# Side-chain replacements in a nanobody against a DUF3055 family protein

The target was a DUF3055 family protein from Bacillaceae.

Target sequence: MKNISYLKDEIQDAKAQFISFKGDNKRFDLVIFTSPFFSEDKIVLDLNTNKYSKLNQETIEKTSDVEHALHYNEMEADEFRLFVKPLLKSDS

Starting nanobody: QVQLQESGGGLVQAGGSLRLSCAVSGITVSSAYMYWYRQAPGKQRELVAIIGPTGRTGYADSAKGRFTISRDNTKNTVYLQMDNLKPEDTAVYYCNAILKSRDYWGQGTQVTVSS

Predicted complex (target, then binder):
Amino acid sequence: MKNISYLKDEIQDAKAQFISFKGDNKRFDLVIFTSPFFSEDKIVLDLNTNKYSKLNQETIEKTSDVEHALHYNEMEADEFRLFVKPLLKSDS
Amino acid sequence: QVQLQESGGGLVQAGGSLRLSCAVSGITVSSAYMYWYRQAPGKQRELVAIIGPTGRTGYADSAKGRFTISRDNTKNTVYLQMDNLKPEDTAVYYCNAILKSRDYWGQGTQVTVSS
Repeated sequence: MKNISYLKDEIQDAKAQFISFKGDNKRFDLVIFTSPFFSEDKIVLDLNTNKYSKLNQETIEKTSDVEHALHYNEMEADEFRLFVKPLLKSDS
Repeated sequence: QVQLQESGGGLVQAGGSLRLSCAVSGITVSSAYMYWYRQAPGKQRELVAIIGPTGRTGYADSAKGRFTISRDNTKNTVYLQMDNLKPEDTAVYYCNAILKSRDYWGQGTQVTVSS
């Protein structure tokens, strides 16, 4: 009988940026998690729907990573991109 | 080579208006996310206004109702119309563009609002 073991078991610090804004049809209450563990991606969590997506400057433009992952309609996704894209900047 | 050049800053009395311009070369403004930021002495740089590729705009609460971002695609230029200016609007205003994963900044233009 084989015992279960962790493939990875690390504790790391992460930054959480809490941001809220109103769009025309929706209030956005988001947490953006940054950690070296995510490399160039950030995890964006919608506190109102408990949905999240792992995003970077490229994937935030994709329907699969925003509309589908976060359950946003076209208008909500456009508003989300407008305000969130500058928050996905990374230092060079 | 991408360049962003702000202009239109200066001294203005409270209640007055200014129009800032950001002339852009090397990228097409209608393909980018374009931003105005400002930084007052001793304060962190803050977002003021946004215009995205679809033409949709967004504003910080401090700018809503007084400032209007727009663009002219034939001149490849982004504007910030600032009306009913207040002393607390005094800052260096920066134009910023994001295209794909590239981030571009202008040099800034000083806006000073006297009482």

All structures and effects on binding were computed, reflecting how a predicted interface was judged rather than anything measured.

## Design 1: G to R at position 52, Y to W at 59, I to V at 98

In the starting binder, numbered sequentially, G52 and Y59 of CDR2 grazed target L82 and F83, respectively, while I98 of CDR3 rested against target K85 and K89. With all three replaced, the design was predicted to bind worse. It could not be placed reliably, leaving the cause unclear, and the start remained the incumbent.

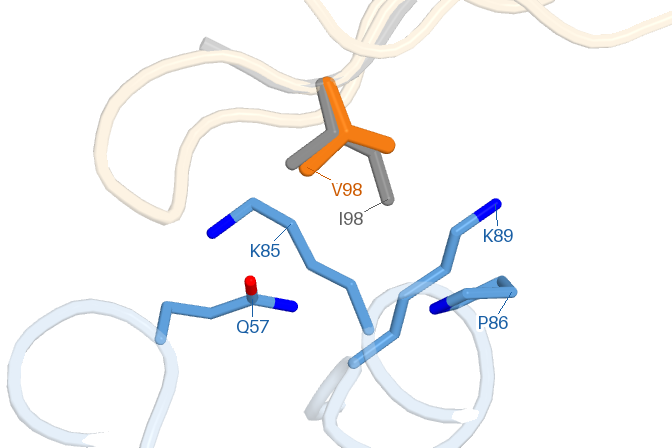
I to V at position 98, overlaid on the earlier pose, with the old side chain gray, the new orange and target Q57, K85, P86 and K89 blue. Each close-up shows one of several predicted models, with close polar atoms joined by dashes; the description keeps to bonds found in a majority of the models.

## Design 2: T to S at position 54, I to F at 98, L to R at 99

Binder T54 had hydrogen-bonded to target D78, I98 had lain against target K85 and K89, and L99 had lacked a stable partner. The design was predicted to bind far better and became the incumbent.

The pose shifted. F98 nestled against target Q57, I60, E61 and K85, R99 brushed E61, and S54 made no lasting contact. Binder Y33 left target E61 and K85 and hydrogen-bonded to D78, while binder Y35 gained packing and a backbone hydrogen bond with target L82. The phenyl ring plausibly covered more nonpolar surface than isoleucine had, although its contribution was not isolated.

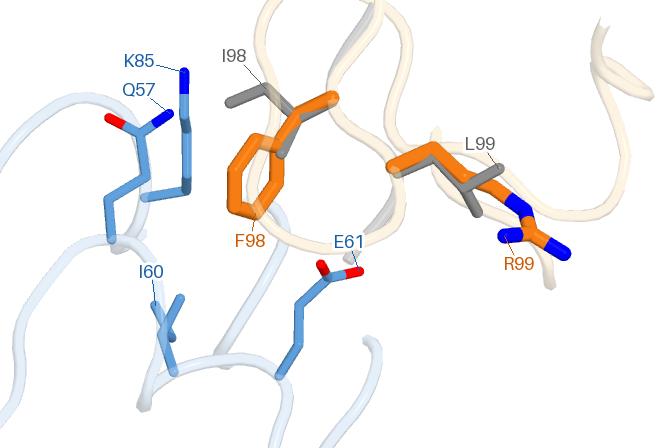
I to F at position 98 and L to R at 99 near target Q57, I60, E61 and K85, with the old binder overlaid on the new pose.

## Design 3: R to L at position 99, S to R at 101

Binder R99 had only brushed target E61, whereas S101 had touched target E58, hydrogen-bonded to its backbone and bonded through its own backbone to E61. Predicted binding was far worse, with no dependable pose. Arginine may have been too large for the serine's close approach.

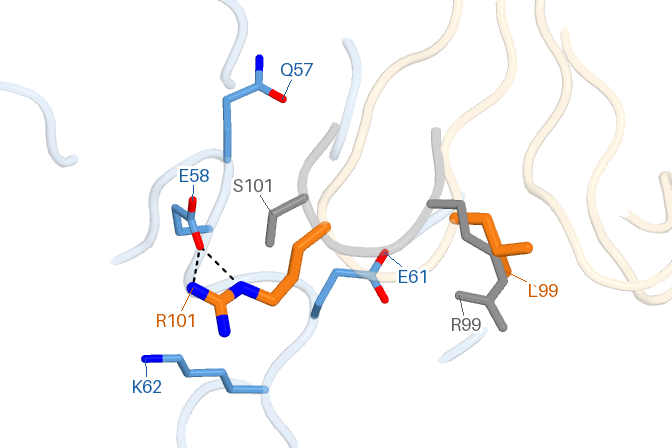
S to R at position 101 and R to L at 99, beside target Q57, E58, E61 and K62.

## Design 4: Y to F at position 33, I to S at 50

Binder Y33 had hydrogen-bonded to target D78 and leaned on D78, R81 and L82; binder I50 had covered target L82 and F83. This pair was predicted to bind far worse. No reliable pose emerged, but losing either the tyrosine hydroxyl or the hydrophobic cover could have been responsible.

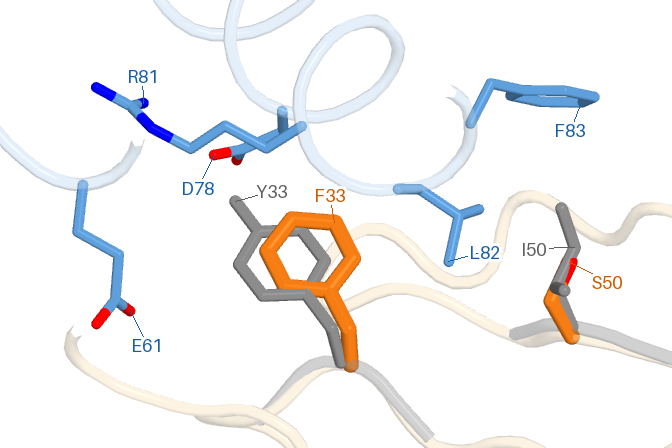
Y to F at position 33 and I to S at 50, overlaid on the earlier pose near target D78, R81, L82 and F83.

## Design 5: I to T at position 50, T to A at 57, S to R at 101

The incumbent's I50 had met target L82 and F83, its T57 had grazed F83, and its S101 had bonded to E58 and E61. Replacing them gave far worse predicted binding and an uncertain placement. Added polarity at position 50 and crowding at 101 were both plausible causes.

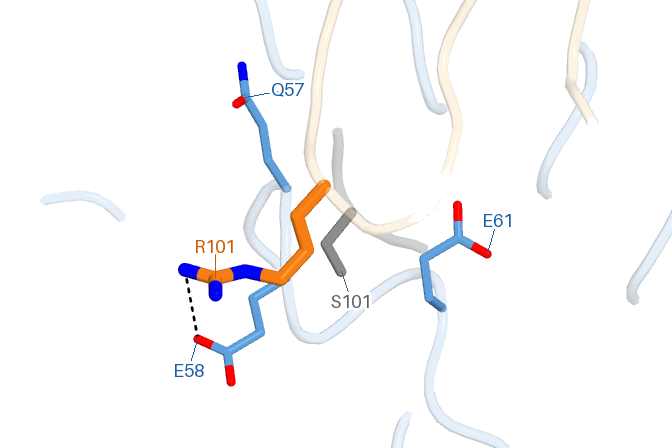
S to R at position 101, beside target Q57, E58 and E61.

## Design 6: T to Y at position 57, D to E at 103

Binder T57 had skimmed target F83, and D103 had formed a hydrogen bond with target Q57 and a salt bridge with K85. The design was predicted to bind far worse.

E103 paired with target K89 instead, and Y57 grazed target L82. Binder R56 lost target K22 and L82 but gained a salt bridge to D24, and binder S54 bonded to target D78. The new polar links apparently did not repay the disturbed arrangement.

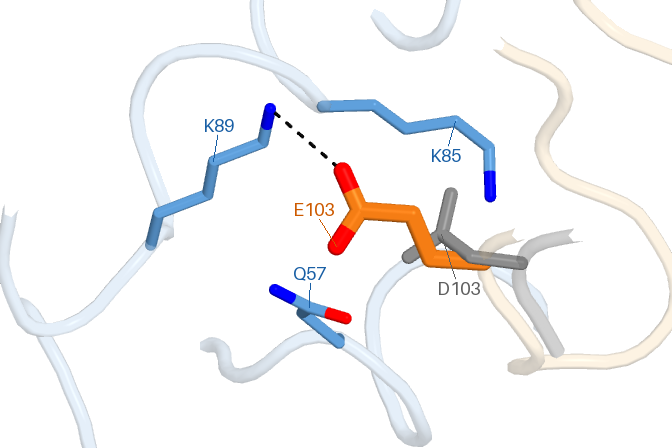
D to E at position 103, with target Q57, K85 and K89.

## Design 7: Y to E at position 33, F to R at 98

Charges replaced two binder rings: Y33, which had met target D78, R81 and L82, and F98, which had met target Q57, I60, E61 and K85. Modelled binding was far worse, and the pose was unresolved. Aromatic packing was probably missed, and E33 may have been repelled by target D78.

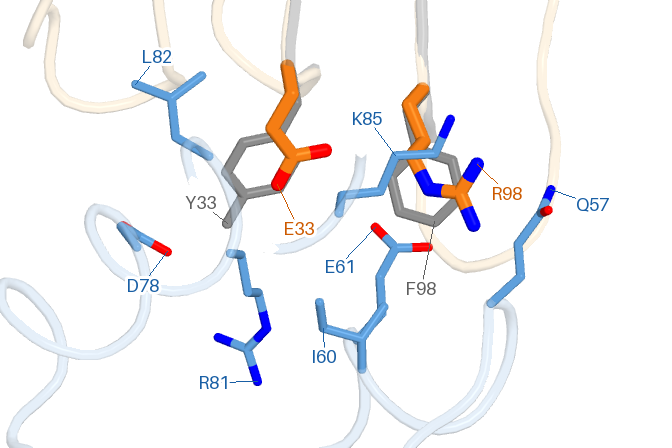
F to R at position 98 and Y to E at 33, overlaid on the earlier pose near target I60, E61, D78 and L82.

## Design 8: Y to E at position 35, S to H at 101, R to Y at 102

Binder Y35 had lain against target L82, K85 and P86, bonding to the L82 backbone. S101 had held target E58 and E61, and R102 had brushed target Q57. The design was predicted to bind far worse and had no trustworthy pose. Glutamate probably could not reproduce the tyrosine's reach and packing, though the other replacements may also have mattered.

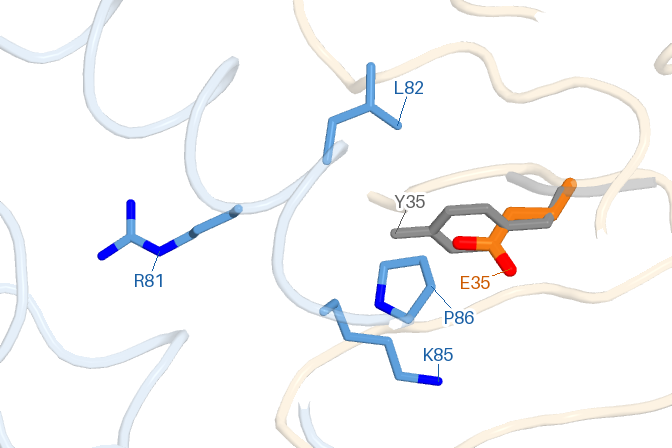
Y to E at position 35, overlaid on the earlier pose near target R81, L82, K85 and P86.

## Design 9: I to V at position 50, F to W at 98

Binder I50, on target L82 and F83, became smaller, while F98, on target Q57, I60, E61 and K85, became larger. The prediction was for far worse binding, without a secure pose. Both replacements preserved hydrophobic character, suggesting that shape mattered at one site or both.

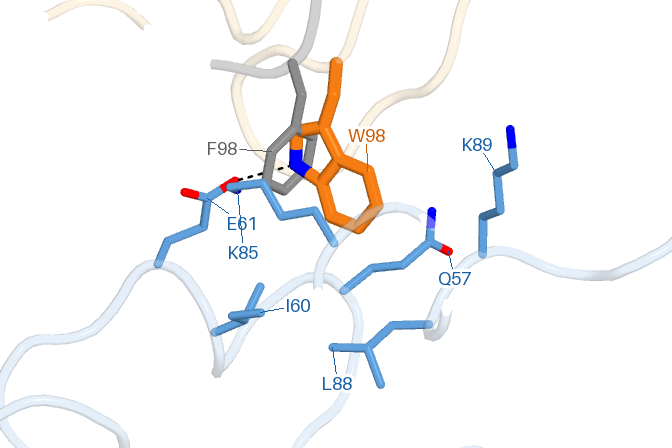
F to W at position 98, among target Q57, I60, E61 and K85.

## Design 10: N to G at position 96, F to R at 98

Binder N96 had lightly touched target K85, which also formed part of the site around binder F98. This design was predicted to bind far worse and could not be positioned with confidence. Glycine may have loosened CDR3, and arginine would have brought positive charge near the target lysine.

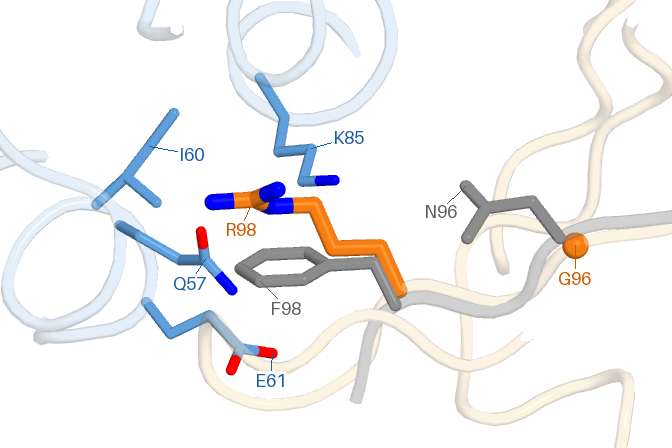
F to R at position 98 and N to G at 96, overlaid on the earlier pose near target Q57, I60, E61 and K85.

## Design 11: G to Q at position 52, S to H at 101

Two small binder residues grew: G52, which had grazed target L82, and S101, which had bonded to target E58 and E61. Binding was predicted to be far worse. Without a reliable pose, lack of room at either position remained a conjecture.

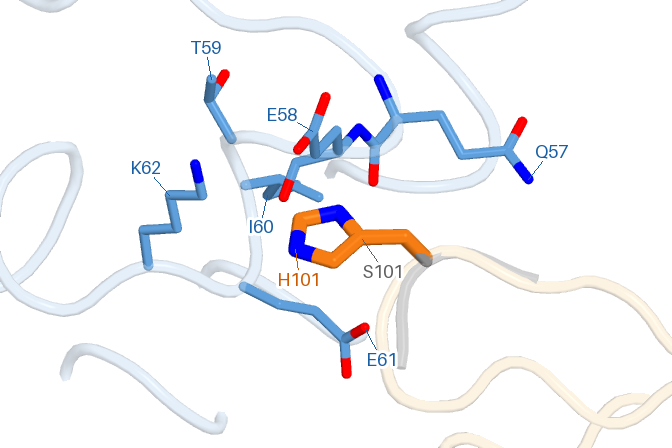
S to H at position 101, overlaid on the earlier pose near target Q57, E58 and E61.

## Design 12: I to H at position 51, F to V at 98

Binder I51 had scarcely reached target L82, whereas F98 had spanned target Q57, I60, E61 and K85. The design was predicted to bind far worse.

V98 retained only target K85, and binder K100 and S101 lost their backbone hydrogen bonds to target E61. Contacts gained elsewhere, including binder Y37 with target K89, did not compensate. The phenyl ring may therefore have helped position the neighbouring loop backbone.

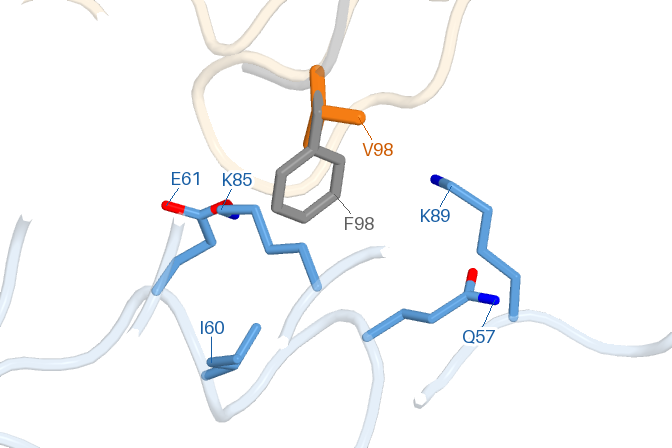
F to V at position 98, with target Q57, I60, E61, K85 and K89.

## Design 13: G to Y at position 52, R to S at 99

Binder G52 and R99 had made only glancing contact with target L82 and E61, respectively. Their replacement was predicted to make binding far worse and left no convincing pose. Those light contacts explained little, although tyrosine may not have fitted where glycine had.

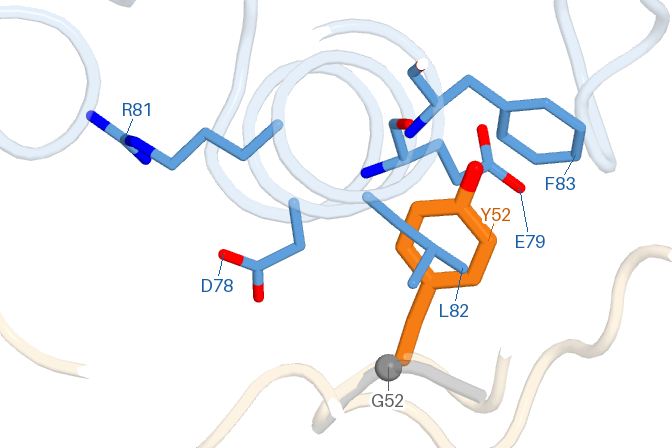
G to Y at position 52, overlaid on the earlier pose near target D78, E79 and L82.

## Design 14: R to N at position 56, T to A at 57, S to R at 101

Binder R56 had hydrogen-bonded to the target K22 backbone and stretched across L82 and F83. T57 had skimmed target F83, and S101 had engaged target E58 and E61. Far worse binding was predicted, with the placement in doubt. Asparagine probably lacked arginine's reach, but the accompanying replacements had also appeared in unfavourable design 5.

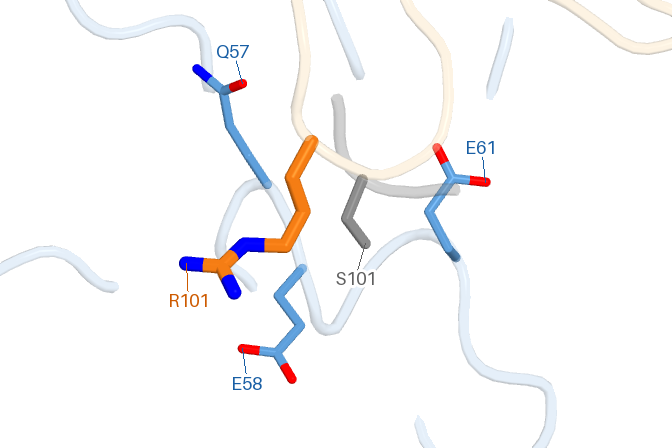
S to R at position 101, near target Q57, E58 and E61.

## Design 15: I to F at position 50, R to W at 56, S to H at 101

Rings replaced binder I50 and R56, which had shared target L82 and F83, and S101, which had adjoined target E58 and E61. The design was predicted to bind far worse and yielded no firm pose. Excess bulk, or loss of the bond to target K22, could have accounted for this.

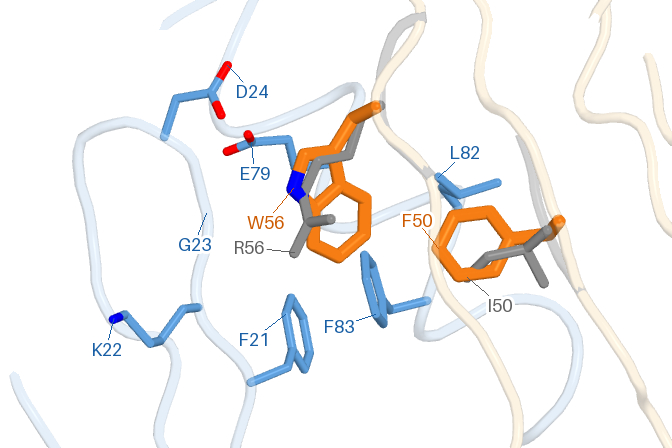
R to W at position 56 and I to F at 50, overlaid on the earlier pose near target K22, E79, L82 and F83.

## Design 16: I to L at position 50

Binder I50, resting on target L82 and F83, was exchanged for its isomer. The design was predicted to bind better and became the incumbent. L50 touched the same two residues, so moving the branch one carbon farther from the backbone probably improved the fit to this hydrophobic patch.

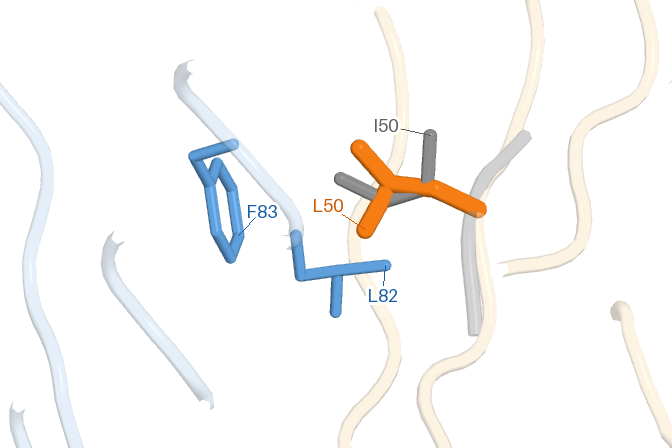
I to L at position 50, against target L82 and F83.

## Design 17: L to I at position 50, F to Y at 98

Binder L50, on target L82 and F83, reverted to isoleucine, and F98, on target Q57, I60, E61 and K85, acquired a hydroxyl. Predicted binding was far worse than the incumbent's.

I50 kept the same partners. Y98 hydrogen-bonded to the target Q57 backbone while still contacting I60, E61 and K85. The reversion presumably explained part of the loss, and the hydroxyl may have cost more to strip of water than its bond returned.

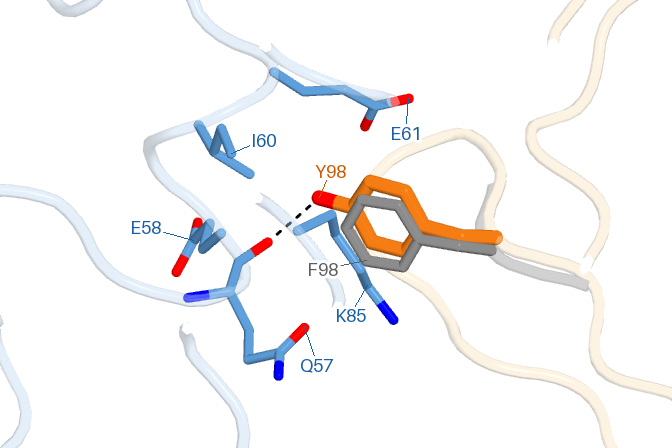
F to Y at position 98, among target Q57, I60, E61 and K85.

## Design 18: I to V at position 51, K to Y at 100

Binder I51 had grazed target L82, and K100 had hydrogen-bonded through its backbone to target E61. This design was predicted to bind better and became the incumbent. V51 and Y100 preserved those contacts, while binder Y35 lost its contact with target K85, so the contacts did not explain the gain.

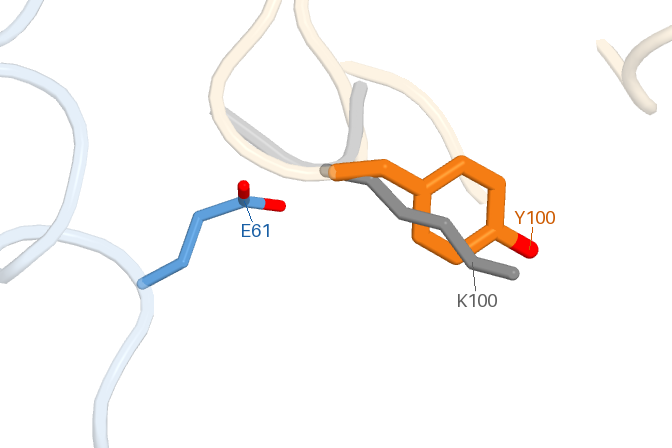
K to Y at position 100, beside target E61.

## The resulting nanobody

Design 18 was the best overall, with a confidently modelled interface, and was predicted to bind far better than the start. It carried the replacements from designs 2, 16 and 18: L50, V51, S54, F98, R99 and Y100.

Final sequence: QVQLQESGGGLVQAGGSLRLSCAVSGITVSSAYMYWYRQAPGKQRELVALVGPSGRTGYADSAKGRFTISRDNTKNTVYLQMDNLKPEDTAVYYCNAFRYSRDYWGQGTQVTVSS

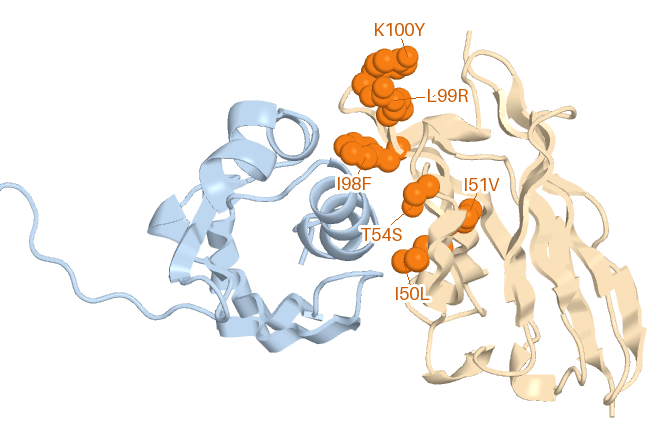
The final complex, with the target pale blue, the binder pale orange and side chains that differ from the start as orange spheres.

## What the predictions favoured

The predictions favoured closely fitted cover for the helical target residues L82 and F83. Leucine suited binder position 50 better than isoleucine, the only preference tested alone. Binder R56 shared that patch and reached the target K22 backbone. Tyrosines at 33 and 35 combined packing with hydrogen bonds to target D78 and the L82 backbone, respectively.

In CDR3, they favoured phenylalanine at 98, against target Q57, I60, E61 and K85, and a small serine at 101. In the final model, target E61 received backbone hydrogen bonds from binder Y100 and S101 and a salt bridge from R99, while the short acidic binder D103 linked target Q57 and K85.

The changes to avoid, all inferred from combined replacements, were added bulk at binder positions 52 and 101, smaller, polar or aromatic residues at 50, and departures from Y33, Y35, R56, F98 or D103. Even conservative replacements that formed new hydrogen bonds or salt bridges appeared in designs predicted to bind far worse.